The target is a glutaredoxin domain-containing protein from Rhabditomorpha, and the sequence used may be one domain of it.

Target sequence: MKLIALFSLATIAMVSGASTKDTKEDEMAARISSDIHSHKVIMYSKTYCPYSKKLKKLLNIYSINDLKVIELDRQKEMKGMQNILKRMTGRSTVPQLFIDGEFVGGHDETRAIEDRGELRKMLERARAL

Starting design, a 63-residue minibinder: SLEGLIRELQEIHRDFMKEYNKAKRKAEEAGGEEKEADEELAREILKSMFDHMYESVEAYLRQ

A model of the two together, with the target as the first chain:
């Protein structure tokens, strides 16, 4: 058992010696995609951004049962994460809001949806209320 | 409208300069490593302001 387990670990390590650049980028993109699709509501934010603060305030009107906020300025890999988000959404700025795995927009787009009376319906469809 | 864009750019400037000035005041009160970090934050806030302004102008030009 011990010798077989060590042999298996050594084999896995040798096979996983593939390009670390491609693996790191792929892992980061997979993590972002996983977060977007595993939370009913997720927001990419920066702690200092006035529009991120406004969007948090808007969302706080609702009792959202699965809201995740990722503060990009607290992430070591902020630039890489922003680049992946830009490829996915076309946006260089925060906030970026996703509901039920779908990109909603930033503060202005979300406010417009709220002003039309549609945000509650989106959150209900996502089972986030 | 162009008037709507100008209003939006003024709001962006006002809101981000408020955060920038806060970071600058913290840097002036800090020393050593904290001062450097607060100055870097102030520069990041300025960059973020210009990125938001650029997005607003791009959106206006596409309508």
């Amino acid at each position: 058992m011990k010798l077989i387990a060590l042999f298996s670990l050594a084999t896995i390590a040798m096979v996983s010696g593939a390009s670390t650049k491609d693996t790191k980028e792929d892992e980061m993109a997979a993590r972002i995609s996983s977060d977007i699709h595993s939370h009913k509501v997720i927001m990419y934010s920066k702690t200092y951004c006035p529009y991120s603060k406004k969007l948090k305030k808007l969302l706080n009107i609702y009792s959202i049962n699965d809201l995740k906020v990722i503060e990009l300025d607290r992430q070591k890999e902020m630039k890489g994460m922003q680049n992946i988000l830009k490829r996915m959404t076309g946006r260089s700025t925060v906030p970026q809001l996703f509901i039920d795995g779908e990109f909603v927009g930033g503060h202005d787009e979300t406010r417009a949806i709220e002003d039309r009376g549609e945000l509650r319906k989106m959150l209900e469809r996502a089972r986030a209320l | 409208s162009l008037e709507g864009l100008i209003r939006e750019l003024q709001e962006i400037h006002r809101d981000f300069m408020k955060e920038y000035n806060k970071a600058k005041r913290k840097a002036e009160e800090a020393g050593g490593e904290e001062k450097e970090a607060d100055e870097e934050l102030a520069r990041e806030i300025l960059k973020s302001m210009f990125d938001h302004m650029y997005e607003s102008v791009e959106a206006y030009l596409r309508q």

The target's site includes P50, Y51, K53, K54, K79 and D108 in helices, and K46, Y48 and R91 through V94 in loops. The binder meets it with two helices. All effects on binding are estimated from computed structures, and none has been tested experimentally. Each trial makes one swap in the working design, the best binder so far, and is compared with it.

Binder K22, in helix 1, sits near another positive charge, target K53. Would you rate K22->E as positive, negative, or null for predicted affinity?

Result: Null, most likely, and the swap is not kept. The glutamate finds no stable partner on the target, which suggests that charge matters little here.

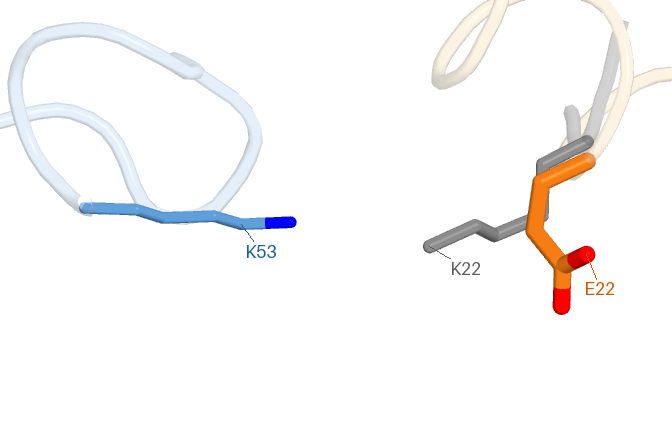
K22->E beside target K53, with the old side chain gray, the new one orange and the target blue. Each close-up shows one of several predicted models, with close polar atoms joined by dashes; some don't hold up in repeat predictions, and the text doesn't count them.

Binder H52, in helix 2, rests against target Y51 and T93 and hydrogen-bonds to the V94 backbone. What is the expected binding outcome of H52->A?

Result: Probably greatly diminished binding, so H52 stays. Alanine only grazes target T93. Binder F16 and S48 gain contacts with target Y48, but these apparently cannot replace the histidine's packing and hydrogen bond.

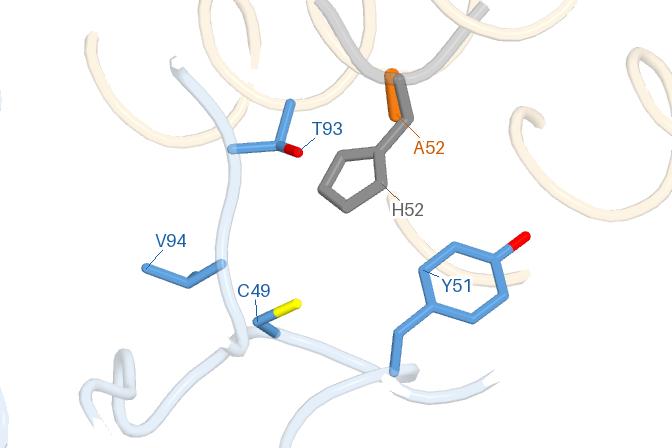
H52->A with target C49, Y51, T93 and V94.

Binder D51, in helix 2, just brushes target T93. Is the D51->T variant predicted to gain or lose affinity?

Result: Neither; predicted affinity is about unchanged, and D51 remains. Threonine settles against target S92 and T93, but this added contact seems to be worth little.

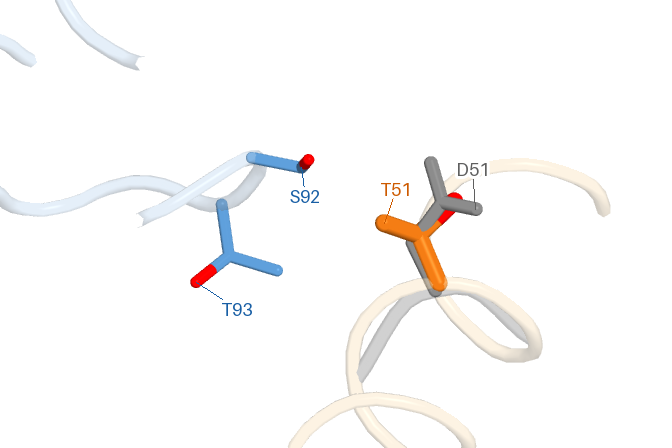
D51->T with target S92 and T93.

Binder E19, in helix 1, forms a salt bridge with target K53. Is E19->W positive, negative, or null for predicted affinity?

Result: Strongly negative, most likely, and the swap is dropped. The variant cannot be placed reliably on the target, so its contacts offer no explanation. The large ring may simply not fit.

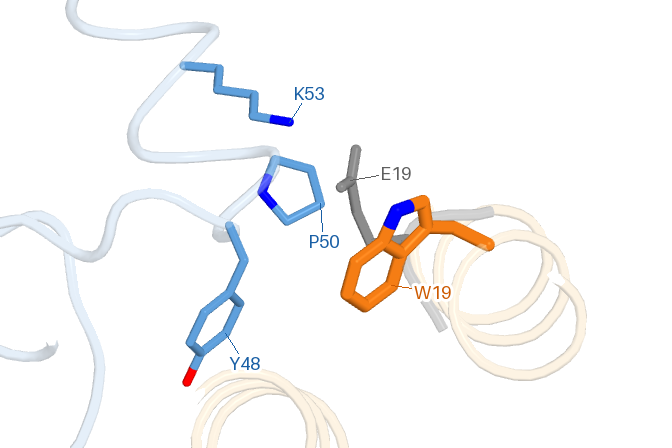
E19->W laid onto the working design's pose, with target Y48, P50 and K53.

Binder E44, in helix 2, pairs with the opposite charge of target K79. What is the expected binding outcome of E44->Q?

Result: Probably unchanged binding, and E44 stays. Glutamine gives up the salt bridge and lightly touches target Y48 and M78, while binder S48 trades packing against Y48 for a hydrogen bond. The bridge appears dispensable.

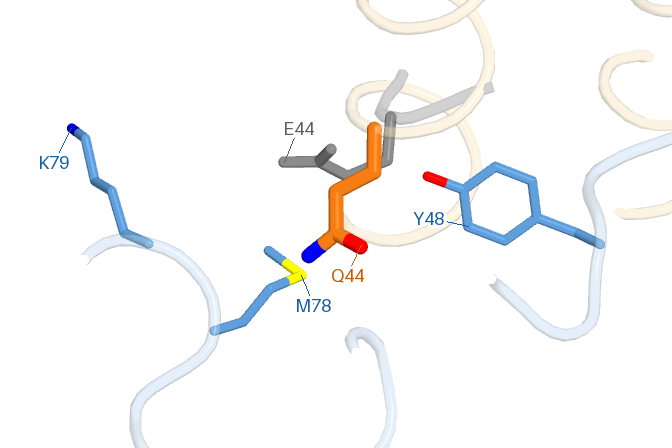
E44->Q with target Y48, M78 and K79.

Binder E55, in helix 2, hydrogen-bonds to the backbone of target S92 and T93 and to the T93 side chain, which it also lies against. Is the E55->R variant predicted to gain or lose affinity?

Result: It loses predicted affinity and is set aside. Arginine makes a salt bridge with target E109 but presses against the positively charged R91. It cannot accept hydrogen bonds as glutamate does, which probably costs it the hold on this loop.

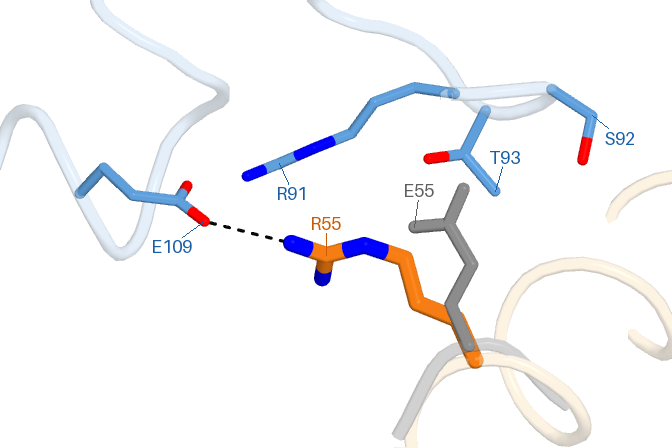
E55->R with target R91, S92, T93 and E109.

Binder S48, in helix 2, lies against target Y48. Would you rate S48->W as positive, negative, or null for predicted affinity?

Result: Strongly negative, most likely, so serine remains. No dependable binding arrangement emerges. Crowding is a plausible guess, since tryptophan needs far more room than serine.

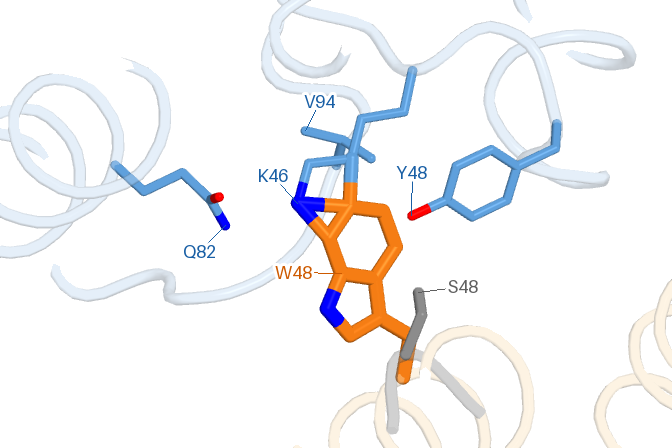
S48->W with target K46, Y48, Q82 and V94.

Binder E55 still holds target S92 and T93 through hydrogen bonds. What is the expected binding outcome of E55->W?

Result: Probably diminished binding, and the swap is not kept. Tryptophan leans on target R91 and makes none of those bonds. A neutral and a positive replacement both fall short, pointing to the lost hydrogen bonds as the shared cause.

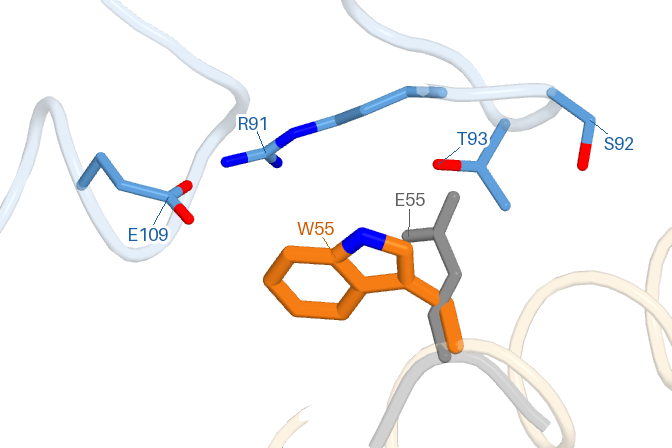
E55->W with target R91, S92, T93 and E109.

Binder F16, in helix 1, nestles against target P50 and Y51. Is the F16->T variant predicted to gain or lose affinity?

Result: It loses a great deal of predicted affinity, so F16 stays. The modeled complex is too uncertain to read contacts from. A small, polar threonine presumably cannot cover the proline and tyrosine rings as phenylalanine does.

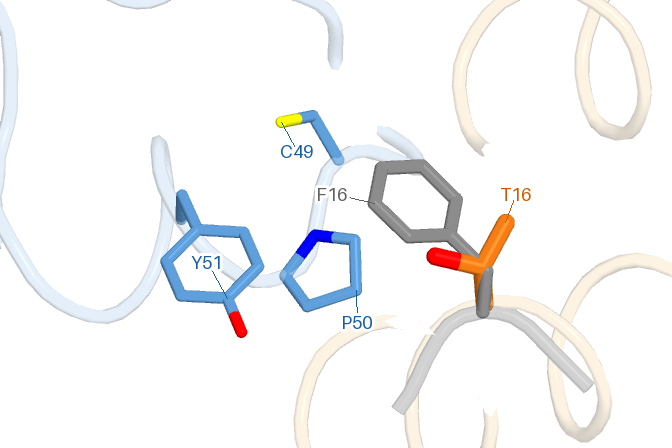
F16->T with target C49, P50 and Y51.

Binder I45, in helix 2, makes nonpolar contact with target Y48. Is I45->Y positive, negative, or null for predicted affinity?

Result: Strongly negative, most likely, and I45 is retained. Tyrosine still meets target Y48 and adds a hydrogen bond to its backbone. Among other shifts, binder E44 gains packing against Y48 while binder S48 loses it. These contacts do not explain so large a drop, though the bigger ring may strain the fit.

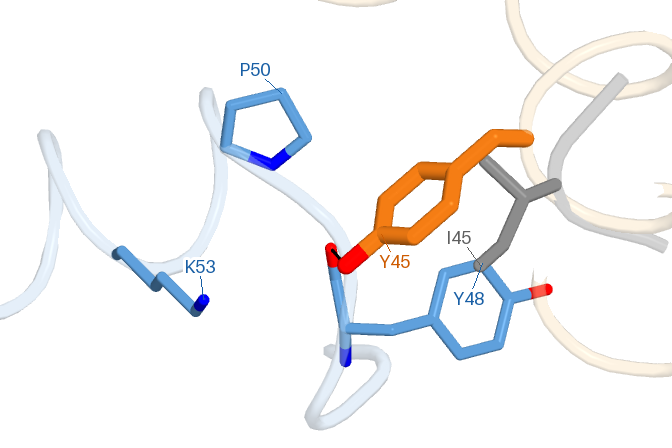
I45->Y with target Y48, P50 and K53.

Binder E8, in helix 1, lies near target D108, which is also negatively charged. What is the expected binding outcome of E8->K?

Result: Probably improved binding, and the swap enters the working design. Lysine forms a salt bridge with target D108 and rests on Y51. Binder E11 also gains a hydrogen bond to target Y51, and binder E55 a salt bridge with target R91. Turning repulsion into attraction is the likely benefit.

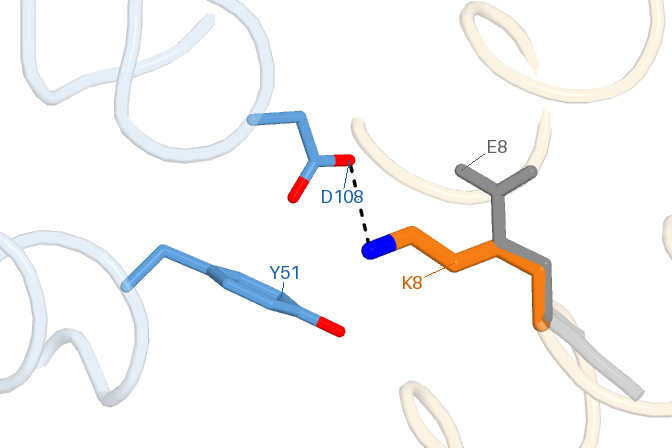
E8->K with target Y51 and D108.

In the new working design, binder H52 still touches target Y51 and T93 and bonds to the V94 backbone. Is the H52->L variant predicted to gain or lose affinity?

Result: It loses predicted affinity heavily and is discarded. Leucine preserves the packing but not the hydrogen bond, while binder S48 gains a bond to target Y48. Taken with the alanine trial, this suggests that filling the space is not enough and that histidine's bond to the backbone matters.

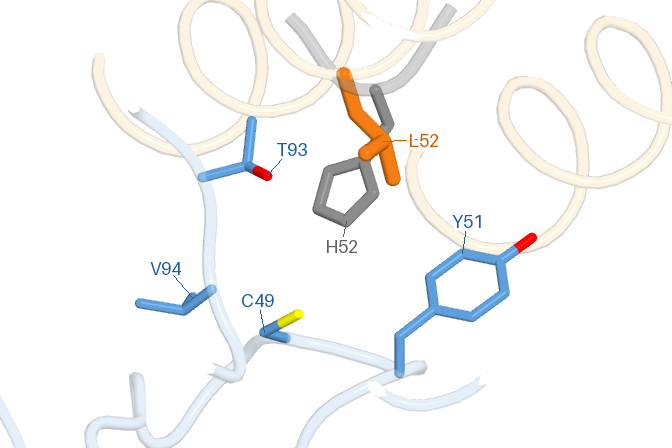
H52->L with target C49, Y51, T93 and V94.

Binder E19 now lies against target Y48 as well as pairing with K53. Would you rate E19->Y as positive, negative, or null for predicted affinity?

Result: Strongly negative, most likely, so E19 stays. As with tryptophan, the binder's placement becomes uncertain. Bulky aromatic rings seem poorly tolerated here, although neither trial separates added bulk from lost charge.

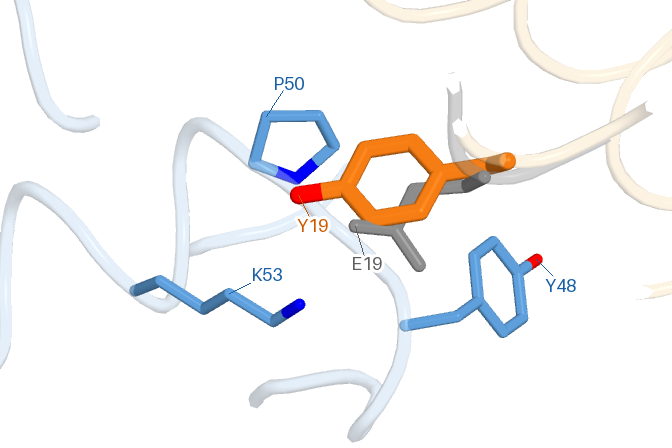
E19->Y laid onto the working design's pose, with target Y48, P50 and K53.

Binder S48 continues to rest against target Y48. What is the expected binding outcome of S48->D?

Result: Probably improved binding, and the swap is carried forward with E8->K. Aspartate forms a salt bridge with target K46 and a hydrogen bond to Y48. Unlike tryptophan, it seems small enough to fit, and it offers the nearby lysine an opposite charge.

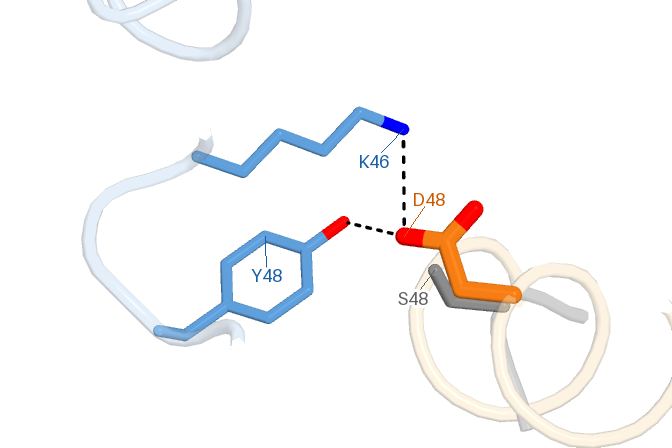
S48->D with target K46 and Y48.

Binder D15, in helix 1, touches target P50 and forms a salt bridge with K54. Is the D15->L variant predicted to gain or lose affinity?

Result: It gains predicted affinity and becomes the working design. Leucine covers both target P50 and Y51. Binder E19 now meets P50 too, and binder E55 gains a hydrogen bond to the target's T93 backbone. Target K54 loses its salt bridges with binder D15 and E11, so nonpolar packing on the rings appears to outweigh those charge pairs.

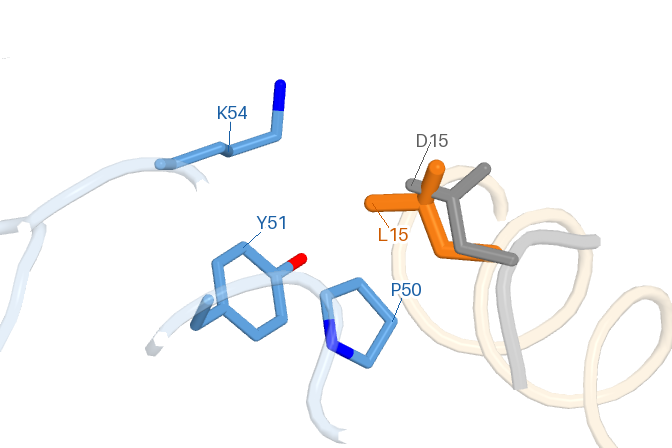
D15->L with target P50, Y51 and K54.

Binder E19 now sits against target P50 and keeps its salt bridge with K53. Is E19->Q positive, negative, or null for predicted affinity?

Result: Null, most likely, and E19 remains. Glutamine keeps the P50 contact without the bridge, and binder K22 is no longer close to target K53. Since a neutral residue of similar size is tolerated, the aromatic swaps probably suffer from their bulk or shape more than from the lost charge.

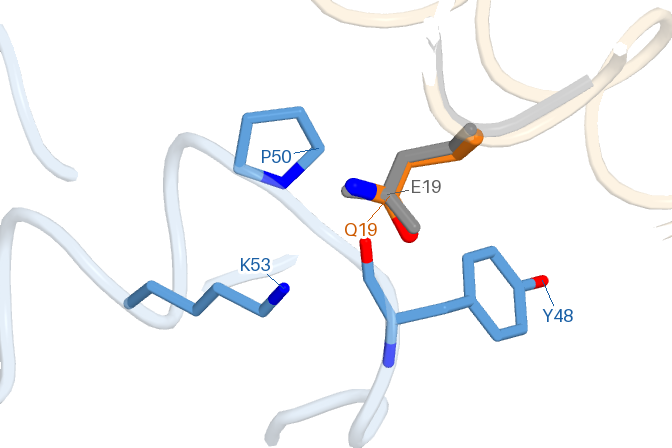
E19->Q with target Y48, P50 and K53.

The best design overall carries E8->K/D15->L/S48->D. It is predicted to bind far better than the starting design, and its interface is modeled with confidence.

Final sequence: SLEGLIRKLQEIHRLFMKEYNKAKRKAEEAGGEEKEADEELAREILKDMFDHMYESVEAYLRQ

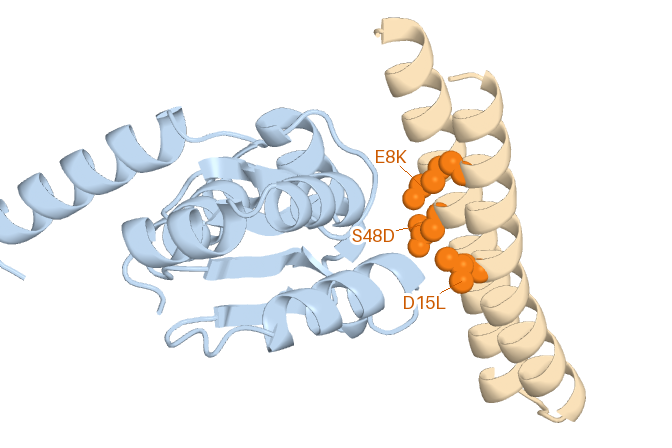
The whole final complex, with the target pale blue, the binder pale orange and the side chains of E8->K/D15->L/S48->D as orange spheres.

Against this target, the predictions favor a nonpolar center with well-placed polar contacts around it. On binder helix 1, I12, L15 and F16 cover the patch formed by target P50 and Y51, with leucine preferred to aspartate at position 15 and phenylalanine strongly preferred to threonine at 16. On helix 2, L41 and I45 lie against target Y48. The favored polar residues on the binder are histidine at 52, bonding to the target's V94 backbone, and glutamate at 55, holding target S92 and T93. Opposite charges help at position 8, where lysine faces target D108, and at 48, where a compact aspartate faces target K46.

The predictions disfavor the large aromatics tried at binder positions 19, 45 and 48, as well as swaps that give up the hydrogen bonds at 52 or 55. They are largely indifferent to the charge changes tried at 22, 44 and 51, and to glutamine at 19, so a modeled salt bridge is not by itself a sign that a position carries the interface.